Side-chain replacements in a nanobody against a CopY-family repressor

The target was a CopY-family transcriptional repressor from Caulobacteraceae.

Target sequence: MIDSLPRREREVFETLCRLETGATADVRAALADPLSDSAVRTLLVRLESKGLVERSPGAHGVVYRPAQATPRPSRSGPCAG

Starting nanobody, numbered sequentially rather than by an antibody scheme: QVKLEESGGGLVQAGGSLRLSCAASGSTSSILLMGWFRQAPGKEREFVADILTNNGKTYYADSVKGRFTIYRDNYKNTVYLQMNSLKPEDTAVYYCNAITLSYPGEYWGQGTQVTVSS

This is the structural model for those sequences.
Amino acid sequence: MIDSLPRREREVFETLCRLETGATADVRAALADPLSDSAVRTLLVRLESKGLVERSPGAHGVVYRPAQATPRPSRSGPCAG
Amino acid sequence: QVKLEESGGGLVQAGGSLRLSCAASGSTSSILLMGWFRQAPGKEREFVADILTNNGKTYYADSVKGRFTIYRDNYKNTVYLQMNSLKPEDTAVYYCNAITLSYPGEYWGQGTQVTVSS
């Protein structure tokens, strides 16, 4: 799954894995190769549609995090690669 | 390409209700998410609510949670924003937004004015 991601989606996903959780602005600020707020949001939505990230309520709106690889807690989630 | 058309804005007294509509046309099967942002005079555009097309999951800004409801008519490619218990601070231009699989990936409507008078 992760190996088949377009480069920019993979970069955003890996960044979110390092952050563990973040809003769009947090992910944008942490990217080594910069993108606009709009581009980062687009890539996060694409990742969410693929089941790799999920949203949750945060103190200031929507926060993203990597999705669990299985329904139960696991140390071998998508970020382990 | 996708075209978004908003409607339903207007003037309403505080405590009242409005329903905004956003109709998508064009390559609508590529739409992954539809939602709403708003921009008040002198402020930055802010997220209001959105809905994922594949599973119907919704998210809301804290400022509107419990008062606004987003929902989608799958057959018409139309998203609605039901706005209840409106406050003067809800006054803004409301913009429909869509995220798609293909270039350019994000689309915006022209905006519809909502004015809440005290």
């Amino acid at each position: 799954m992760i190996d088949s991601l377009p480069r920019r989606e993979r970069e955003v996903f890996e960044t979110l894995c390092r952050l563990e959780t973040g809003a769009t602005a947090d992910v944008r600020a942490a990217l080594a190769d910069p993108l606009s707020d709009s581009a980062v949001r687009t890539l996060l939505v694409r990742l969410e549609s693929k089941g790799l990230v999920e949203r949750s309520p945060g103190a200031h709106g929507v926060v993203y995090r990597p999705a669990q690889a299985t329904p139960r807690p696991s140390r071998s989630g998508p970020c382990a690669g | 390409q996708v075209k978004l058309e908003e409607s339903g804005g207007g003037l309403v007294q505080a405590g009242g209700s409005l329903r905004l509509s956003c109709a998508a046309s064009g390559s609508t099967s590529s739409i992954l998410l539809m939602g709403w942002f708003r921009q008040a005079p002198g402020k930055e555009r802010e997220f209001v609510a959105d809905i994922l097309t594949n599973n119907g999951k919704t998210y809301y800004a804290d400022s509107v949670k419990g008062r606004f409801t987003i929902y989608r008519d799958n057959y018409k490619n139309t998203v609605y924003l039901q706005m209840n218990s409106l406050k003067p601070e809800d006054t803004a231009v409301y913009y429909c937004n869509a995220i798609t699989l293909s270039y350019p990936g994000e689309y915006w409507g022209q905006g519809t004015q909502v004015t809440v008078s005290s």

All structures and binding effects here were computed, not measured.

1. We begin with the replacement Ile99Glu, in the nanobody's CDR3 loop, where isoleucine lay against Arg41, Thr42 and Val45 of a target helix. Predicted binding went down, and the starting design remained the parent sequence. The variant had no reliable pose, but a charge was probably ill suited to a site beside the hydrophobic Val45.

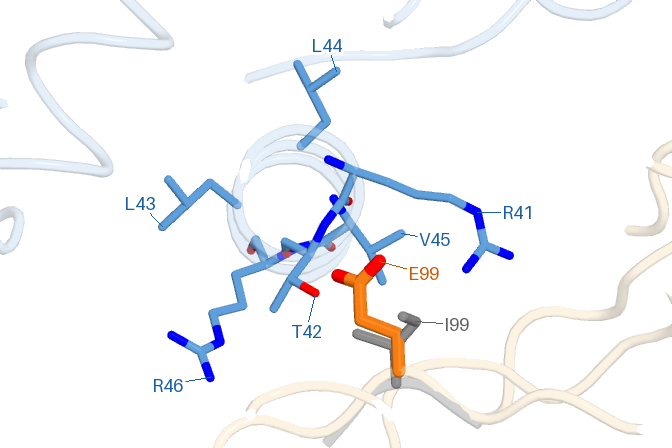
Ile99Glu overlaid on the parent pose, with the old side chain gray, the new one orange and target residues, including Arg41, Thr42 and Val45, blue. Dashes in these pictures mark polar contacts in a single prediction; the description keeps to bonds found in a majority of the models.

2. Next came Tyr59Lys in CDR2, where tyrosine rested on the target's strand residues Arg55 and Val62. In this variant, modelled recognition was far poorer than in the parent sequence. No dependable pose emerged. Lysine presumably gave up a broad packing surface while bringing positive charge near Arg55.

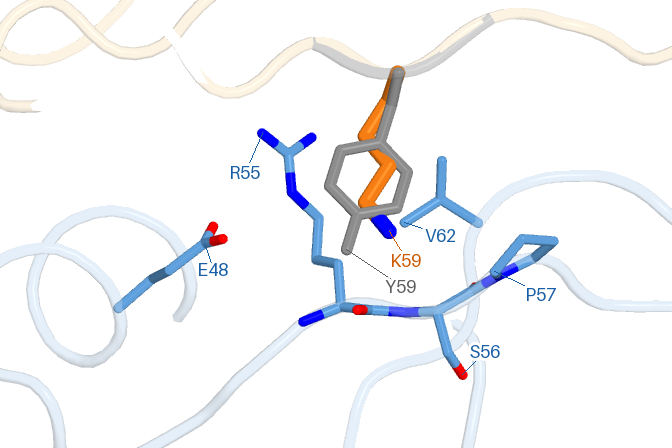
Tyr59Lys overlaid on the parent pose, with target Arg55 and Val62.

3. This round combined Asp50Tyr and Leu52Phe in CDR2 with Thr100Val in CDR3. Asp50 formed salt bridges with target Arg41 and Arg55, Leu52 touched target Glu48, and Thr100 made a backbone hydrogen bond to target Arg46. The prediction classed the mutant as strongly affinity-reducing. It could not be placed with confidence. Losing the acid between two arginines was a likely cause, though not isolated.

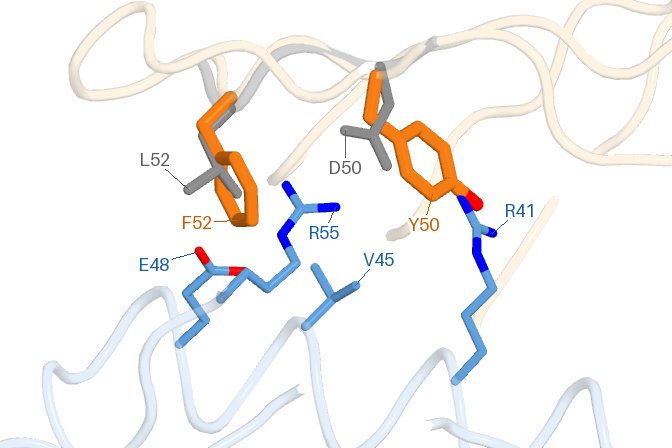
Asp50Tyr and Leu52Phe overlaid on the parent pose, with target Arg41, Glu48 and Arg55.

4. Ile99Leu, Thr100Val and Glu106Ser all fell in CDR3. Ile99 sat on the target helix, Thr100 bonded to its Arg46, and Glu106 made a hydrogen bond to its Ser38 and a salt bridge to its Arg41. Computed binding dropped sharply. Without a trustworthy pose, the lost charge and the altered branching at position 99 both remained suspects.

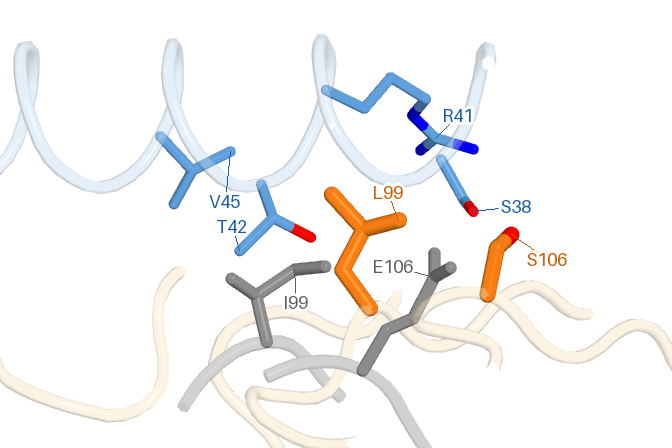
Ile99Leu and Glu106Ser, with target Ser38, Arg41, Thr42 and Val45.

5. Pro104Ile changed a CDR3 residue that had no steady contact with the target. Predicted recognition improved, and this variant became the parent sequence. Isoleucine made no steady contact either, so contacts did not explain the gain. Removing proline's backbone constraint may have let the loop settle more favorably.

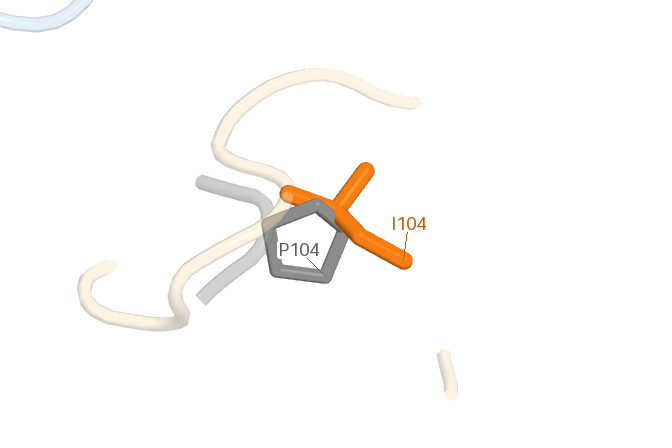
Pro104Ile, with no target residue near enough to draw.

6. Leu101Glu altered a CDR3 residue whose backbone hydrogen-bonded to target Arg46. The mutant was computed to be roughly affinity-neutral and was not kept. Glutamate only grazed Arg46, suggesting that a nearby opposite charge was not enough to create a useful salt bridge.

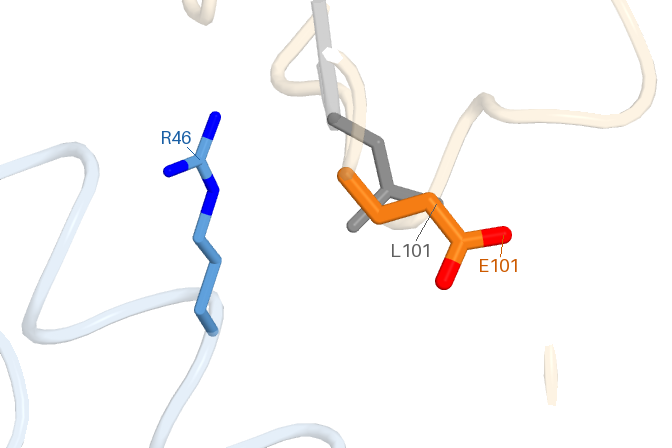
Leu101Glu, with target Arg46.

7. Leu101Glu returned with Thr100Leu and, in CDR1, Ser29Phe. Ser29 had no lasting contact, while Thr100 and Leu101 made backbone bonds to target Arg46. Predicted binding stayed about level, and the parent sequence stood. Phe29 found no partner, Glu101 kept its bond, and Leu100 merely brushed target Thr42 and Arg46. The binder's Tyr103 replaced Ser102 in bonding to Arg46, Ile104 reached target Ala39, and Gly105 bonded to Thr42. Gains and losses may have cancelled.

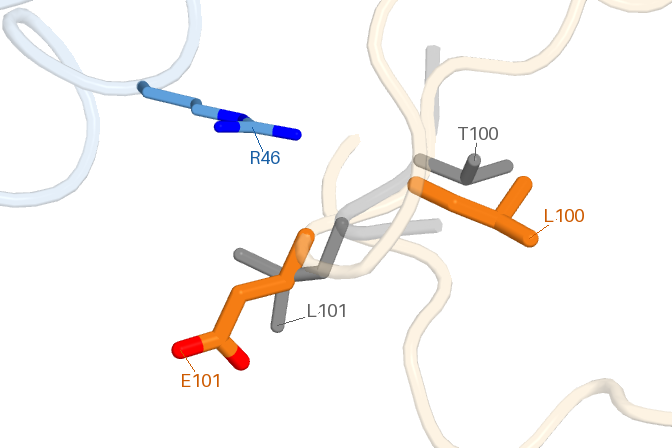
Thr100Leu and Leu101Glu, with target Arg46.

8. Ile99Val took one carbon from the side chain lying against target Arg41, Thr42 and Val45. Modelled recognition was poorer than in the parent sequence. Valine no longer reached Arg41, and shifts elsewhere, including backbone bonds gained by the binder's Tyr103 and Gly105 and lost by Ser102, did not compensate. The site seemed to need isoleucine's reach as well as its hydrophobicity.

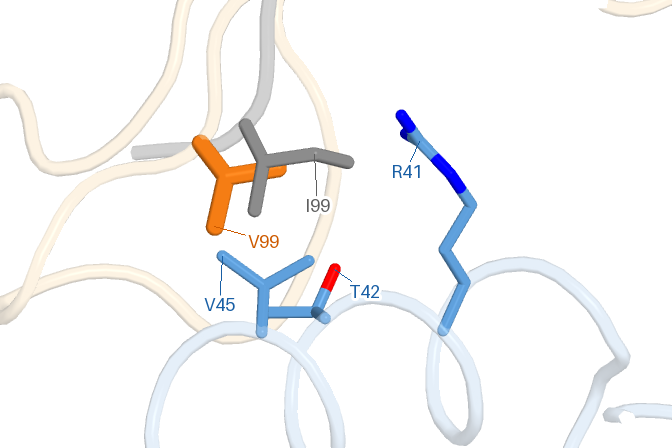
Ile99Val, with target Arg41, Thr42 and Val45.

9. This round joined Leu52Phe, Thr100Leu and Ser102Glu. Leu52 touched target Glu48, and the other two residues made backbone bonds to target Arg46. The mutant was predicted to be affinity-enhancing and became the parent sequence. Phe52 spread across target Val45, Glu48 and Ser49, Leu100 kept its bond, and Glu102 scarcely met Arg46. The binder's Asn54 lost a bond to Ser49, while Tyr103, Ile104 and Gly105 gained the contacts seen in round 7. Since those had brought no net benefit then, the ring's wider coverage of the helix was a plausible explanation, although no replacement was tested alone.

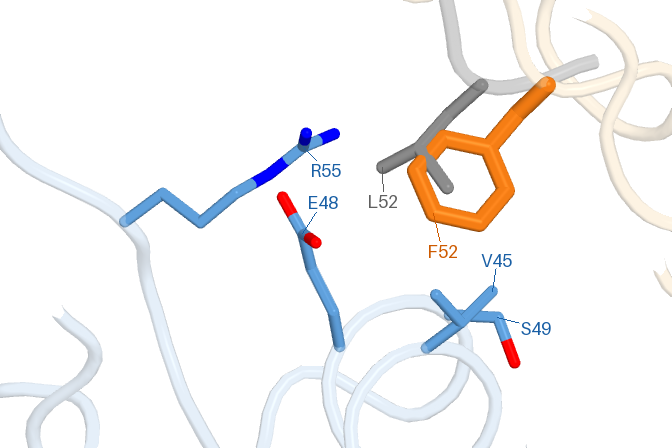
Leu52Phe, with target Val45, Glu48, Ser49 and Arg55.

10. Leu101Glu was tried on the new parent sequence, where Leu101 still bonded to target Arg46. Computed binding essentially stayed put, and leucine was retained. Glutamate made the same backbone bond, which probably depended little on the side chain.

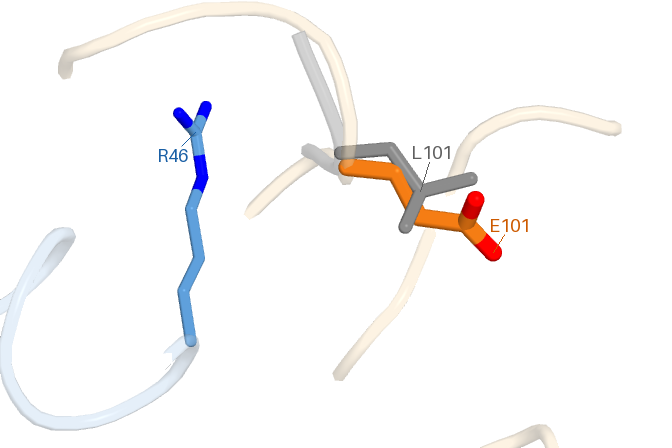
Leu101Glu, beside target Arg46.

11. Ile104Tyr, Gly105Gln and Glu106Gly changed consecutive CDR3 residues. Ile104 lay on target Ala39 and Leu43, Gly105 bonded to target Thr42, and Glu106 engaged target Ser38 and Arg41. Predicted recognition was far poorer than in the parent sequence. Tyr104 added contacts with target Arg8, Thr42 and Arg46, but Gln105 only skimmed Ser38 and Thr42, and Gly106 offered just a backbone bond to Ser38. The lost salt bridge and altered loop flexibility may have outweighed the extra packing.

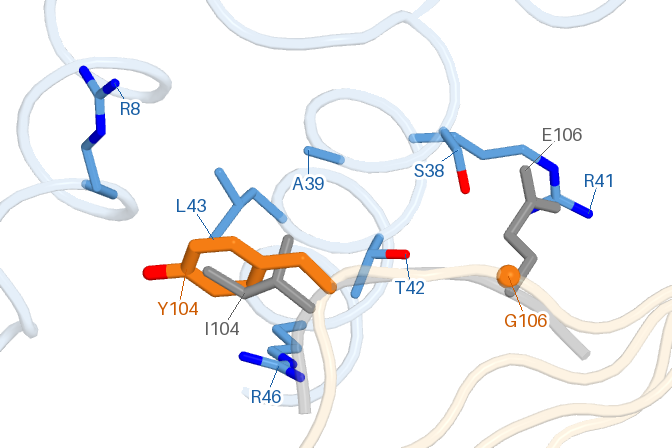
Ile104Tyr and Glu106Gly, with target residues including Arg8, Ser38, Ala39 and Arg41.

12. Next were Asp50Val, Asn54Val and Tyr103Phe. Asp50 bridged target Arg41 and Arg55, Asn54 in CDR2 had no steady partner, and Tyr103 made a backbone bond to target Arg46. The computed classification was strongly affinity-reducing, and no convincing pose was found. As in round 3, suspicion fell on losing Asp50, particularly since phenylalanine could in principle preserve a backbone bond.

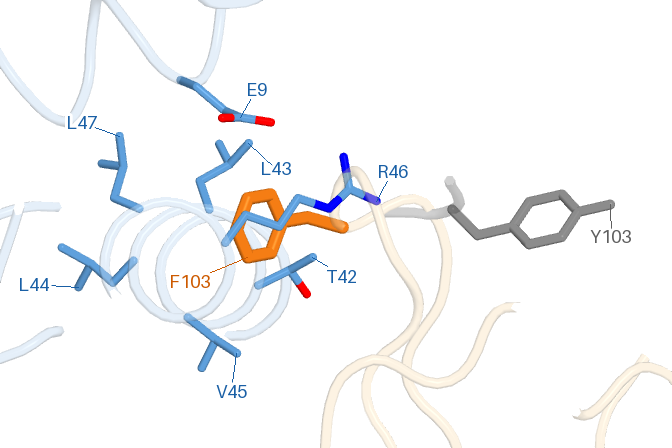
Tyr103Phe overlaid on the parent pose, with target residues including Glu9, Thr42 and Arg46.

13. Ser29Phe was then tried alone, at a CDR1 position with no stable target contact. Predicted binding hardly moved, and serine stayed. The ring made no lasting contact either, so the position probably lay outside the interface.

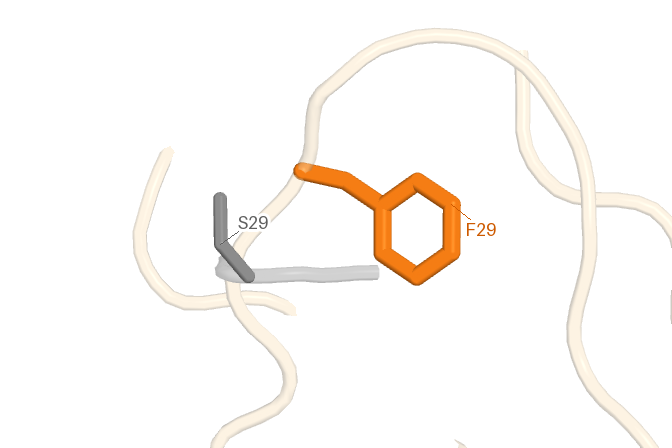
Ser29Phe, with the parent binder overlaid on the new pose and no target residue near enough to draw.

14. Asn54Asp, Tyr59Ile and Leu101Ile came together. Asn54 had no regular partner, Tyr59 covered target Arg55, Ser56 and Val62, and Leu101 bonded to target Arg46. Modelled recognition fell below that of the parent sequence. Asp54 remained free and Ile101 kept the bond, but Ile59 reached only Arg55. That reduced coverage may have outweighed a new salt bridge from binder Lys57 to target Glu48 and a backbone bond from binder Glu102 to Arg46.

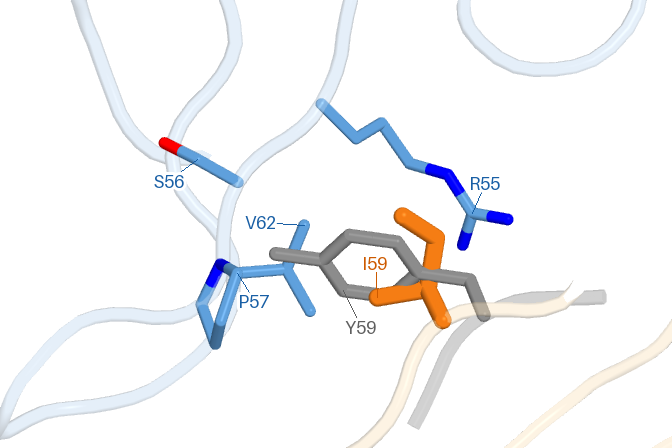
Tyr59Ile, with target Arg55, Ser56, Pro57 and Val62.

15. Leu32Val and Leu33Phe in CDR1 accompanied Glu102Lys. Leu32 leaned on target Arg46 and Ser49, Leu33 met target Val45, and Glu102 grazed Arg46. The mutant was predicted to be strongly affinity-reducing. Val32 only brushed Ser49, Phe33 still met Val45, and Lys102 remained marginal. Target Arg41 lost its contacts with binder Asp50 and Ile99, although binder Asn54 regained its bond to Ser49. Reshaping CDR1 may have disturbed the central fit, and lysine may have been repelled by Arg46.

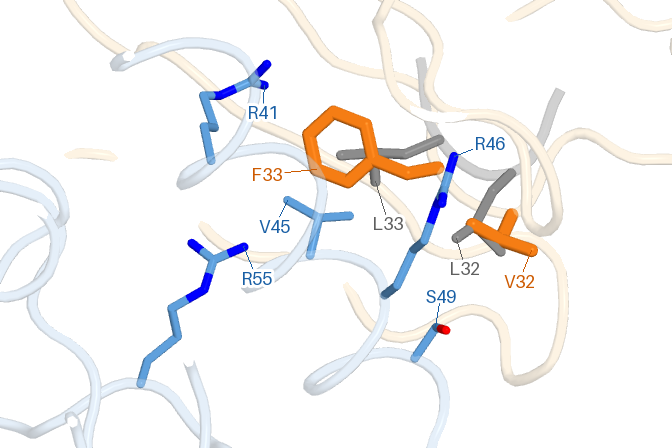
Leu32Val and Leu33Phe, with target residues including Arg41, Val45, Arg46 and Ser49.

16. This round combined Phe52Leu, Leu101Glu and Ile104Leu. Phe52 spanned target Val45, Glu48 and Ser49, Leu101 bonded to target Arg46, and Ile104 touched target Ala39 and Leu43. Computed binding fell steeply. Leu52 retained only Glu48 and Leu104 only Ala39, while Glu101 kept its bond and binder Tyr59 gained one to Glu48. Because Leu101Glu alone had been neutral, thinner packing at position 52, 104 or both was the likelier cause.

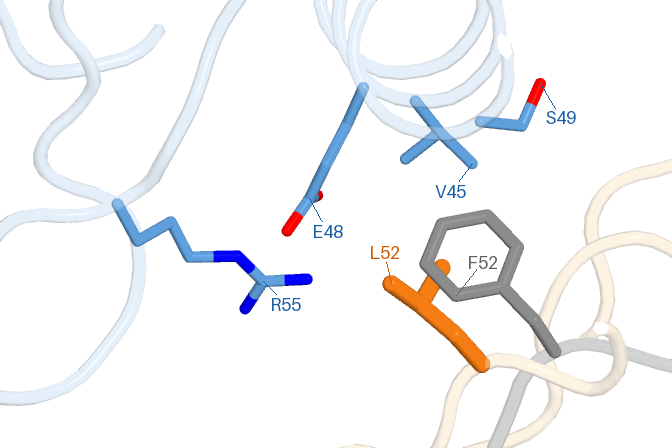
Phe52Leu, with target Val45, Glu48, Ser49 and Arg55.

17. Asn54Gly removed a CDR2 side chain that had no consistent target contact. Predicted recognition was about equal to that of the parent sequence, which was retained. Glycine also found no steady partner, suggesting that this side chain contributed little.

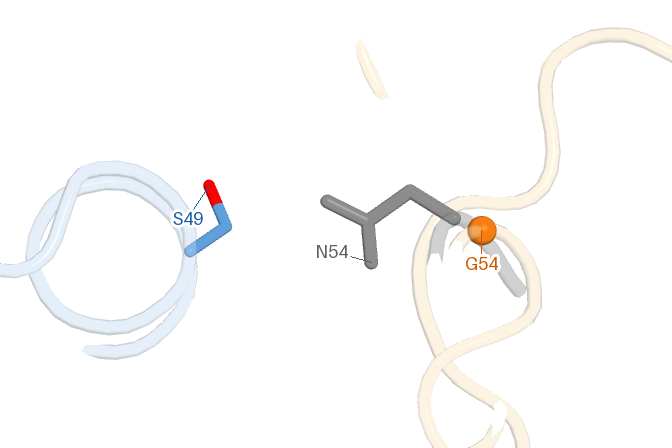
Asn54Gly, with target Ser49.

The best design was the one from round 9, carrying Leu52Phe, Thr100Leu, Ser102Glu and Pro104Ile. It was predicted to bind far better than the starting nanobody, with moderate confidence in the modelled interface.

Final sequence: QVKLEESGGGLVQAGGSLRLSCAASGSTSSILLMGWFRQAPGKEREFVADIFTNNGKTYYADSVKGRFTIYRDNYKNTVYLQMNSLKPEDTAVYYCNAILLEYIGEYWGQGTQVTVSS

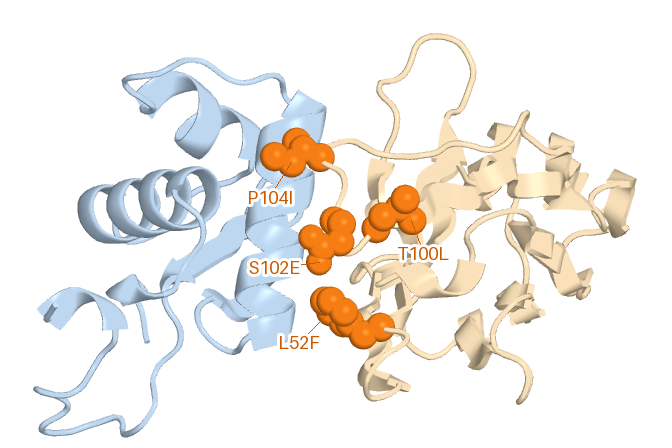
The final complex, with the target pale blue, the binder pale orange and side chains that differ from the start as orange spheres.

So what did this target want from a binder? The predictions favored acids at binder positions 50 and 106, both pairing with target Arg41 and the first also with Arg55. Along the target helix, they favored closely fitted hydrophobic side chains: Leu32, Leu33, Phe52, Ile99 and Ile104. Against the target's strands, they preferred aromatic Tyr59 to the alternatives tried. The binder's Phe37, Phe47, Asp62 and Asn97 also made contacts but were never varied.

CDR3 held target Arg46 and Thr42 largely through backbone bonds, and position 101 tolerated glutamate without benefiting. Single replacements at the noncontacting positions 29 and 54 made little difference. The predictions argued against a charged or shorter residue at 99 and against lysine at 59. On the less direct evidence of combined replacements, they also disfavored removing either acid, resizing the CDR1 leucines, or reducing the packing at 52 and 104.